# Designing a minibinder against a four helix bundle protein from the Parcubacteria group

Target, a four helix bundle protein from the Parcubacteria group: MVKIETFKDLKVWQKSHHLVLIVYRLTRSFFSDERYSLVSQIRRAVVSIASNIVEGFNRRSIKDSLNFYNISRSSLEEVKYQLLVVHDLDYISELDYQNVVSQCDKVGKMLNAWSNSQRINFNS

Starting binder: SEENERMIALYKYILERLDKIATTLYDMAVDDKYSEEQKGEIATAIGIVTNLMRATTKKLDRRL

Co-folded model of the target and the binder:
């Protein structure tokens, strides 16, 4: 049934949650001590993208919501850098890198659109 | 009641139509061919559709 009641109903959250799953699957094969540290860092950052959308959606103040969406954007940039590191160290294939970066770009554009939609309604 | 069931069916239909529009708007938001000014208009539309969906959801829930 189509509704918008909870954060799960937001398309931007759904896309960010999908990105979380992609990154977890992508990093599942990292099994060295060096790679473990990178896995821990990138998984924390990608979860932060989705969790800050949840926080922003549940705030009563649009100002507070926008602050959480800003934190989500910062976490997305952190993930993009960490994926570049993982790629430059040859821990993932070029195909996997291009695919996950494409998904990051889509999340970023959707997050900007959602955040802007909320800012515009605040000024109206 | 019969009237209540008709209103539930209407709200479900409206929500389904609005969701298809929202999907299209997000597809446009990720499309690089649109200028920053056009993306502003797309974001405005996303906000309006989302507000309609939230309001319609409340009306539906009050009848369920």
């Amino acid at each position: 049934m189509v509704k918008i009641e909870t954060f799960k109903d937001l398309k931007v959250w759904q896309k960010s949650h999908h990105l979380v799953l992609i990154v977890y699957r992508l990093t599942r094969s990292f099994f060295s001590d060096e790679r473990y540290s990178l896995v821990s860092q990138i998984r924390r950052a990608v979860v932060s993208i989705a969790s800050n959308i949840v926080e922003g959606f549940n705030r009563r103040s649009i100002k507070d919501s926008l602050n959480f969406y800003n934190i989500s954007r910062s976490s997305l940039e952190e993930v993009k850098y960490q994926l570049l590191v993982v790629h430059d160290l040859d821990y993932i294939s070029e195909l996997d890198y291009q695919n996950v970066v494409s998904q990051c770009d889509k999340v970023g554009k959707m997050l900007n659109a959602w955040s802007n939609s909320q800012r515009i309604n605040f000024n109206s | 009641s019969e009237e209540n069931e008709r209103m539930i069916a209407l709200y479900k239909y409206i929500l389904e139509r609005l969701d298809k529009i929202a999907t299209t708007l997000y597809d446009m938001a990720v499309d690089d061919k649109y200028s920053e000014e056009q993306k502003g208009e797309i974001a405005t539309a996303i906000g309006i559709v989302t507000n309609l969906m939230r309001a319609t959801t409340k009306k539906l829930d009050r009848r369920l």

Nothing here was measured in the lab: every structure and every effect comes from a computational prediction.

## Design 1: R54N

R54N is expected to reduce affinity relative to the starting binder, which remains the incumbent. On the binder's second helix, R54 lies against target I4 and F57, whereas the shorter asparagine reaches only F57. A few contacts form elsewhere, but binder K12, L15 and D19 lose their hold on target M1 and V2. Arginine's long aliphatic stem may help seat the target's N-terminal segment.

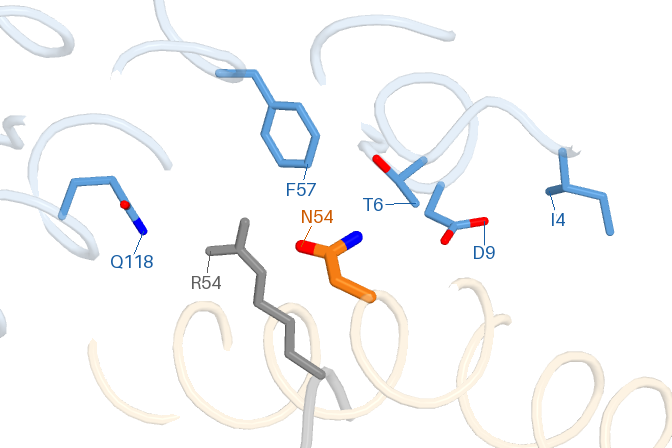
R54N beside target I4, T6, D9, F57 and Q118, with the old side chain gray, the new one orange and target residues blue. In every panel, a dashed line is a polar contact in that particular model; the description keeps to bonds found in a majority of the models.

## Design 2: D19S

With D19S, predicted affinity falls sharply. D19, on the first helix, touches target V2 and forms a salt bridge with target K11. Serine is shorter and uncharged, and the variant cannot be placed reliably on the target, which suggests that the charge pair helps anchor this helix.

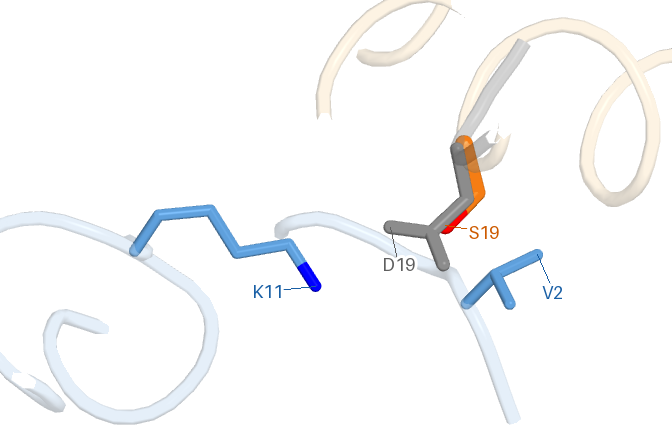
D19S with target V2 and K11.

## Design 3: I14A+A43S

I14A+A43S is expected to enhance affinity and becomes the incumbent. Neither residue at binder position 14 makes a lasting target contact. On the second helix, A43 rests against target N116 and S117, while serine touches A113 and N116 and hydrogen-bonds to the A113 backbone. That bond, gained with little added bulk, is a plausible explanation, but the two substitutions are not tested separately.

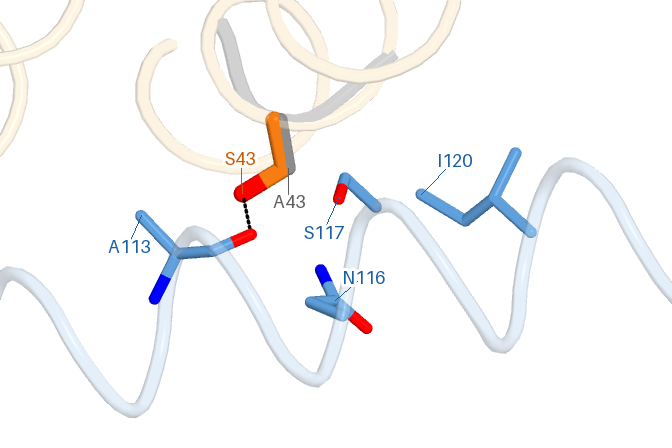
A43S with target A113, N116, S117 and I120.

## Design 4: V30E+S43G

A large loss of affinity is predicted for V30E+S43G. Binder V30, late in the first helix, sits against target K106, K109 and M110. Glutamate keeps K106 and makes a backbone hydrogen bond with K109, but forms no salt bridge and leaves M110. Glycine gives up the serine's hydrogen bond and only grazes the target helix. Binder T44 gains target I120, while binder D61 loses its salt bridge to target K3. Either substitution could be responsible.

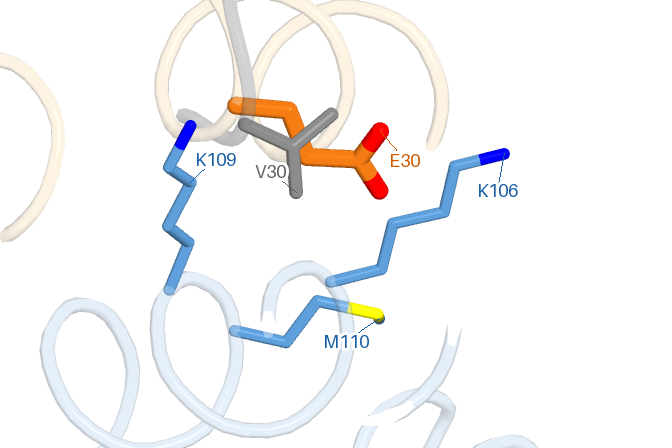
V30E with target K106, K109 and M110.

## Design 5: D19H+L60A

D19H+L60A is also expected to reduce affinity greatly. Histidine lies against target D9 in place of V2 and K11, while binder position 60 is marginal to the interface as either leucine or alanine. The second helix also loses contacts with target I4 and K3, including the hydrogen bond from binder T57 to the I4 backbone. Given D19S, I suspect the missing carboxylate, though L60A may contribute.

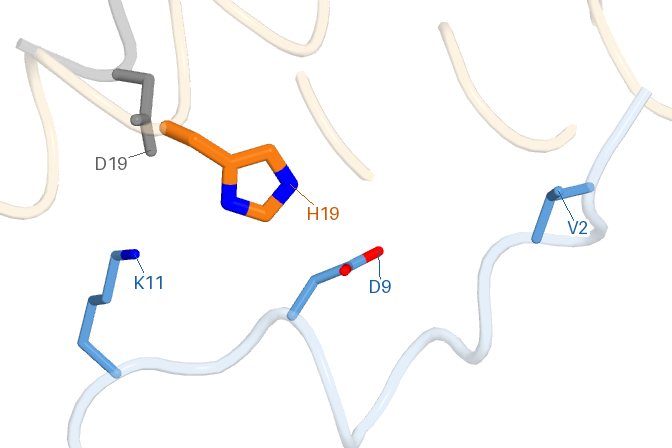
D19H with target V2, D9 and K11.

## Design 6: Y26V+L60V

Predicted affinity drops steeply with Y26V+L60V. In the incumbent, the first helix's Y26 spans target K11 and M110, whereas L60 just brushes target M1 and K3. The variant has no dependable pose. Losing an aromatic ring that covers two side chains seems the likelier cause, but the pairing leaves that unproven.

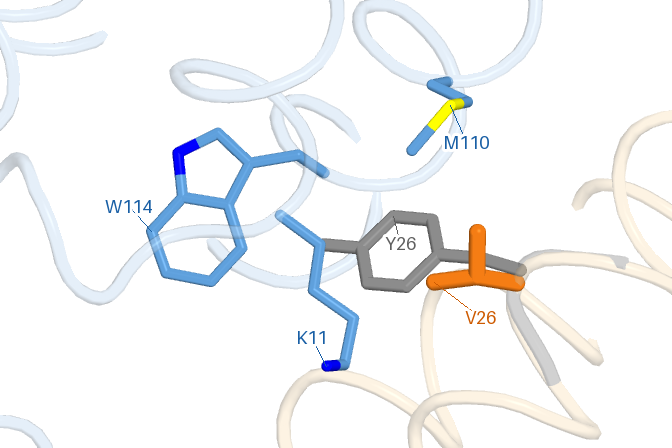
Y26V with target K11, M110 and W114, the variant laid onto the earlier design's pose.

## Design 7: D19W

D19W is expected to reduce affinity severely. The salt bridge to target K11 is no longer possible, and the model finds no convincing way to dock the binder. Small, medium and large replacements have now all fared poorly here, and what they share is the absence of a negative charge.

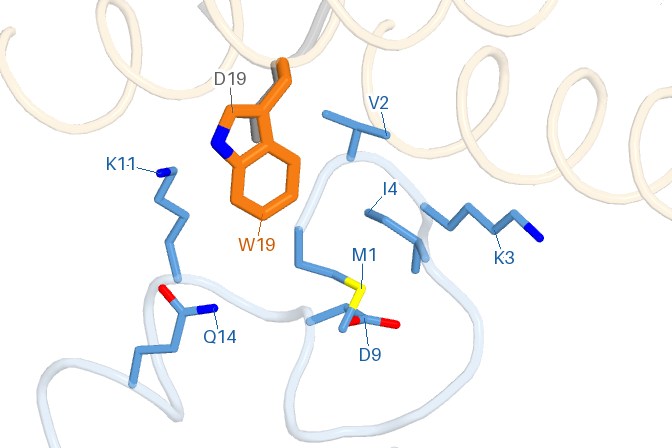
D19W with target M1, V2, K3, I4, D9, K11 and Q14.

## Design 8: V30F

For V30F, the prediction is reduced affinity. Phenylalanine keeps the valine's contacts with target K106, K109 and M110 and adds a backbone hydrogen bond with K109. The contacts therefore do not explain the loss.

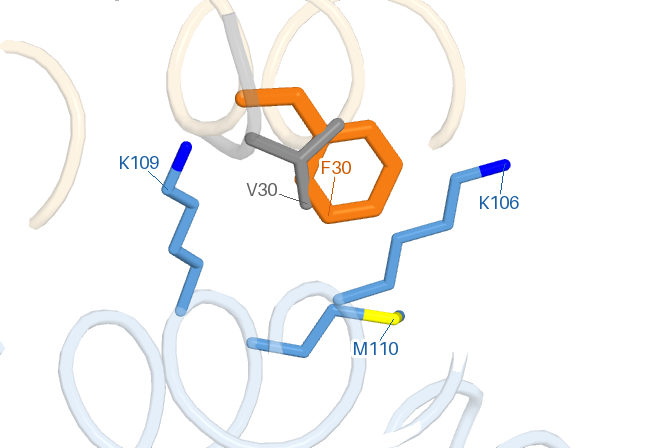
V30F with target K106, K109 and M110.

## Design 9: G47T

G47T brings a large expected reduction in affinity. G47, on the second helix, only skims target S117, and with threonine there the binding mode becomes uncertain. The helices probably approach too closely to admit a branched side chain, so a residue with hardly any contacts can still matter by leaving room.

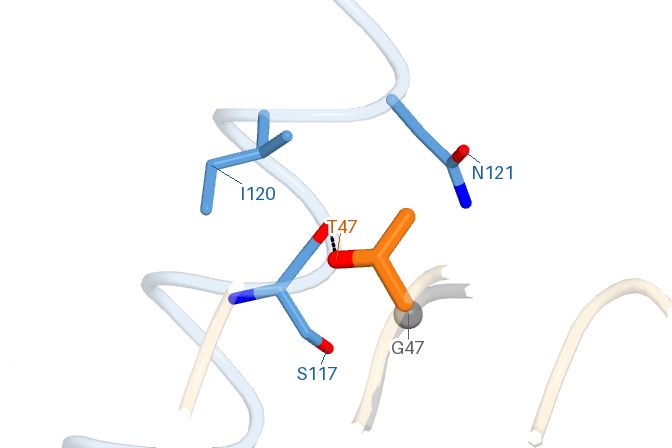
G47T with target S117, I120 and N121.

## Design 10: S43I

Affinity is expected to fall substantially with S43I. Isoleucine touches target A113, N116 and S117 but cannot make the serine's hydrogen bond to the A113 backbone. Binder V30 also loses target K106 and M110, and binder T57 loses target E5. The added bulk may shift the binder at a spot better suited to a small hydroxyl side chain.

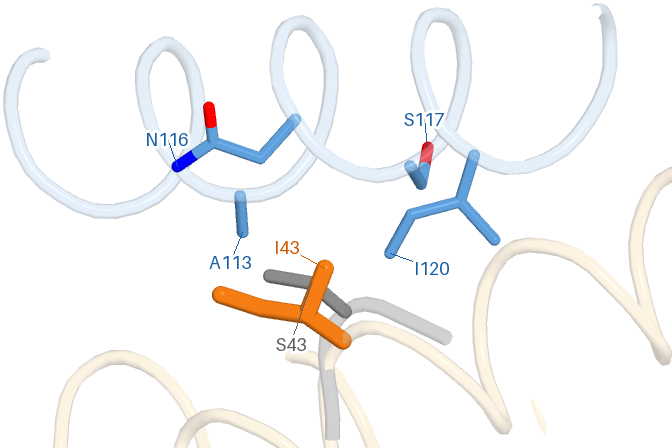
S43I with target A113, N116, S117 and I120.

## Design 11: A29L

A29L is predicted to reduce affinity. Near the end of the first helix, A29 makes only glancing contact with target K109 and A113. Leucine presses against A113, but binder S43 loses its hydrogen bond to that residue, and binder V30 loses target K109 and M110. The larger side chain appears to gain its contact at its neighbors' expense.

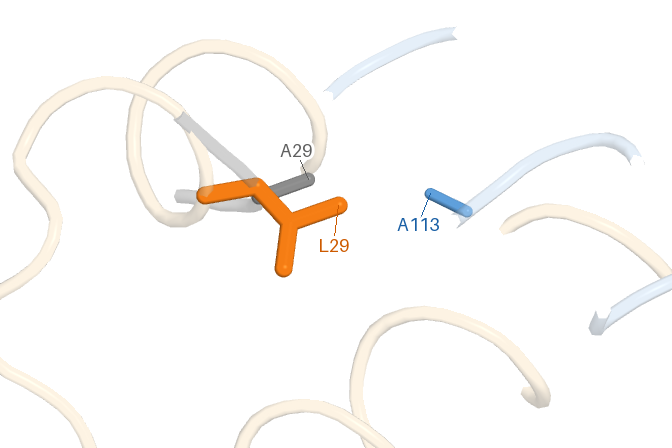
A29L with target A113.

## Design 12: R54H

The model expects R54H to reduce affinity markedly. Histidine keeps target I4 but loses target F57, the reverse of asparagine in design 1. Neither shorter residue spans both, which suggests that arginine's reach is useful here.

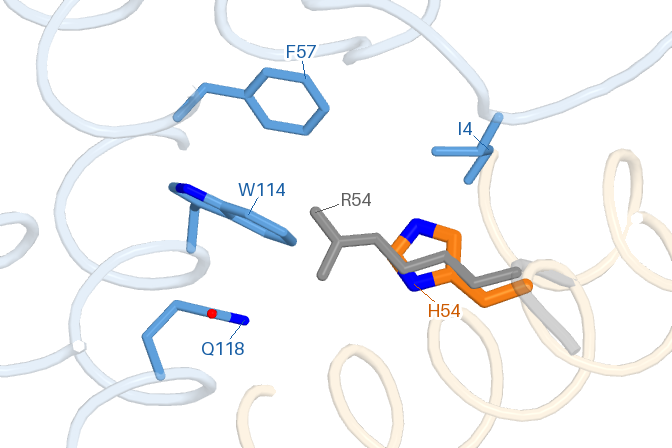
R54H with target I4, F57, W114 and Q118.

## Design 13: K20E

K20E is expected to leave affinity essentially unchanged, so the incumbent stays. Neither lysine nor glutamate at this first-helix position engages the target steadily, which probably explains why the charge reversal is tolerated. Binder V30 loses its contact with target M110 at no evident cost.

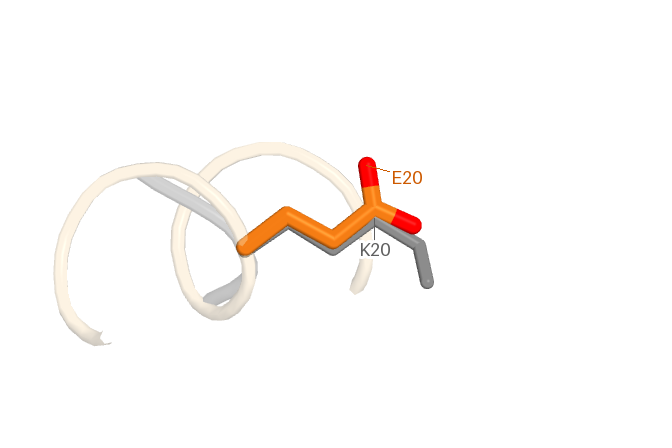
K20E, with no target residue close enough to be drawn.

## Design 14: A22Y

A22Y lowers the predicted affinity. On the first helix, A22 touches target K11, and tyrosine keeps that contact while extending to target I4. However, the hydrogen bond from binder T23 to K11 disappears, as does the salt bridge between binder D61 and target K3. The ring may disturb more than its extra contact repays.

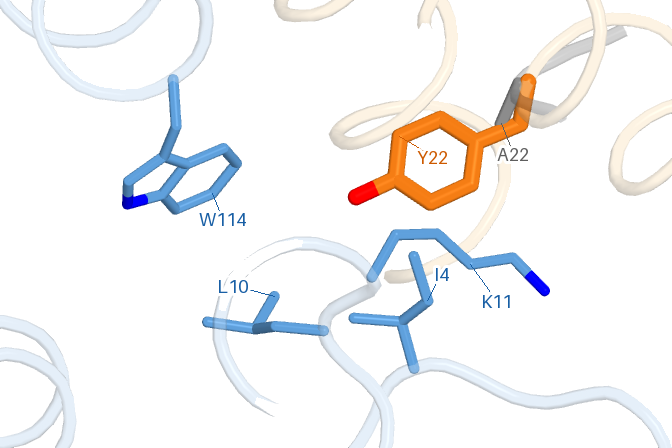
A22Y with target I4, L10, K11 and W114.

## Design 15: L15D

L15D is expected to reduce affinity by a wide margin. L15 gives the first helix a hydrophobic contact with target V2, whereas aspartate loses it and sits near the like charge of target D9. Binder K12 and D19 also release target M1 and V2. The second helix gains some contacts, apparently too little to offset the lost packing and likely repulsion.

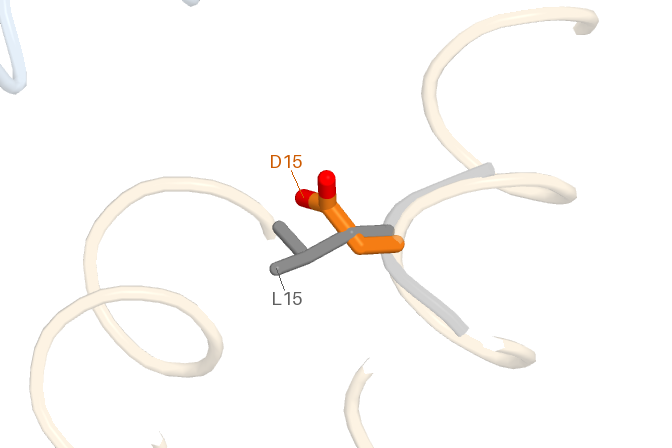
L15D, with the old binder laid onto the new pose and no target residue close enough to be drawn.

## Design 16: A22E

A22E is expected to enhance affinity and is carried forward as the incumbent. Glutamate keeps the alanine's contact with target K11 and adds a salt bridge, so binder D19 and E22, a helical turn apart, share this lysine. Binder L60 gains target M1, while binder V30 loses target M110. The T23 hydrogen bond to K11 goes, as it did with tyrosine, but here the new charge pair probably more than compensates.

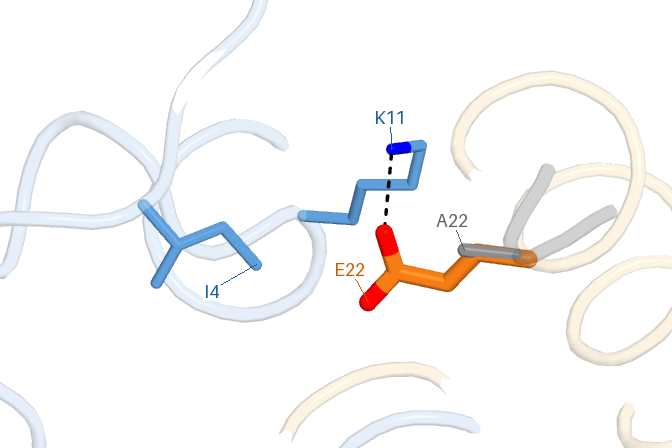
A22E with target I4 and K11.

## Design 17: T50F

With T50F, predicted affinity improves, and this design takes over as the incumbent. Midway along the second helix, T50 touches only target W114. Phenylalanine nestles among target I4, L10, F57 and W114, a hydrophobic cluster that threonine seems too small to fill. Burying the ring presumably outweighs the lost contacts of binder I46 with target S117 and binder L60 with target M1.

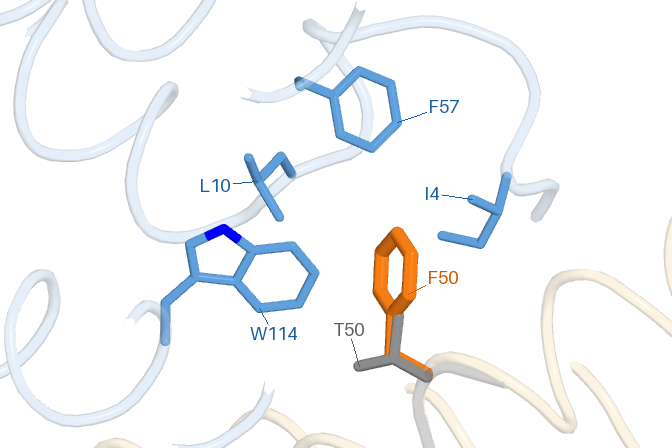
T50F with target I4, L10, F57 and W114.

## Design 18: L15W

L15W is expected to reduce affinity. Unlike leucine, tryptophan finds no stable contact with target V2 or any other target residue. Binder K12 and D19 again lose target M1 and V2, and binder F50 loses target I4. Taken with L15D, this suggests that the site needs a hydrophobic side chain of moderate size.

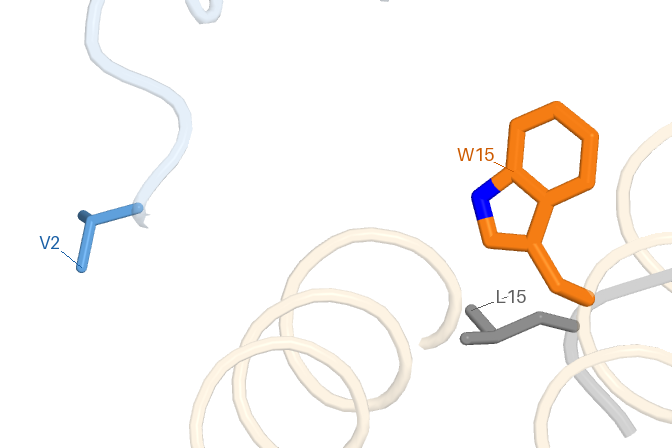
L15W with target V2.

## Design 19: F50T+T57Q

F50T+T57Q carries a large predicted loss of affinity. Threonine at binder position 50 again reaches only W114 of the target's hydrophobic cluster. Binder T57 touches target K3 and hydrogen-bonds to the I4 backbone, but glutamine keeps neither interaction. The first helix also lets go of target M1 and V2. Design 17 suggests that removing the phenylalanine is costly, though the share due to T57Q is uncertain.

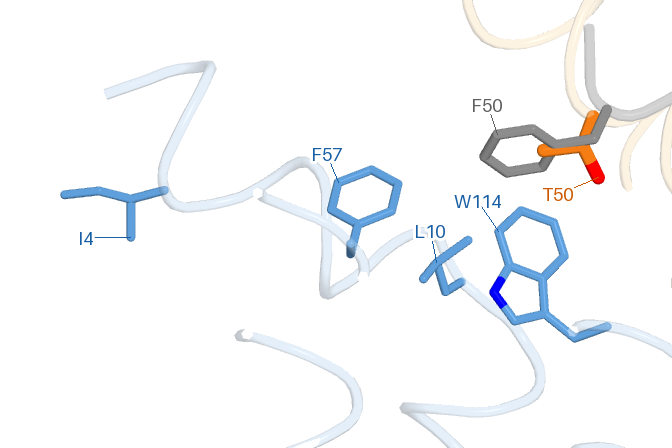
F50T with target I4, L10, F57 and W114.

## The final binder

Design 17 is the best overall, carrying I14A+A22E+A43S+T50F. Its interface is confidently modelled, and its expected affinity is far above that of the starting binder.

Final binder: SEENERMIALYKYALERLDKIETTLYDMAVDDKYSEEQKGEISTAIGIVFNLMRATTKKLDRRL

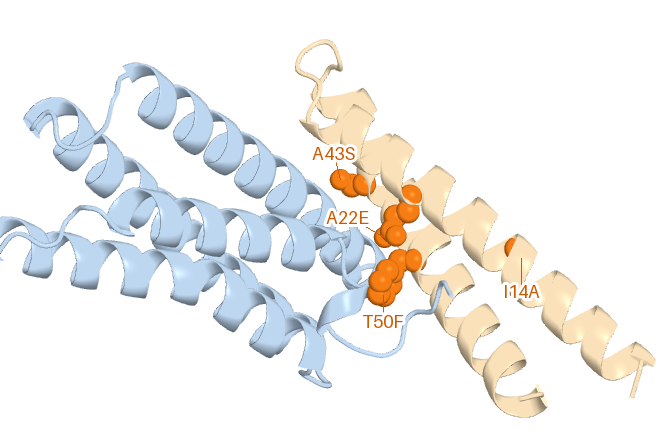
The whole final complex, with the target pale blue, the binder pale orange and side chains that differ from the start shown as orange spheres.

## What this target wants from a binder

The predictions favor acidic residues at binder positions 19 and 22, both paired with target K11, and a phenylalanine at position 50 to fill the cluster of target I4, L10, F57 and W114.

Along the target's N-terminal segment, they favor leucine at binder position 15 against V2 and a long arginine at 54 against I4. Binder T57, bonded to the target I4 backbone, and Y26, across target K11 and M110, look worth keeping, though each was changed only alongside another residue. Binder D32 and D61 supply modelled salt bridges to target K109 and K3, but neither was varied.

Facing the target helix from K109 to S117, the predictions favor compact binder residues: alanine at 29, valine at 30, glycine at 47 and a serine at 43 that can bond to the target A113 backbone. They disfavor added bulk at those positions, loss of the charge at 19, tyrosine at 22, and either aspartate or tryptophan at 15.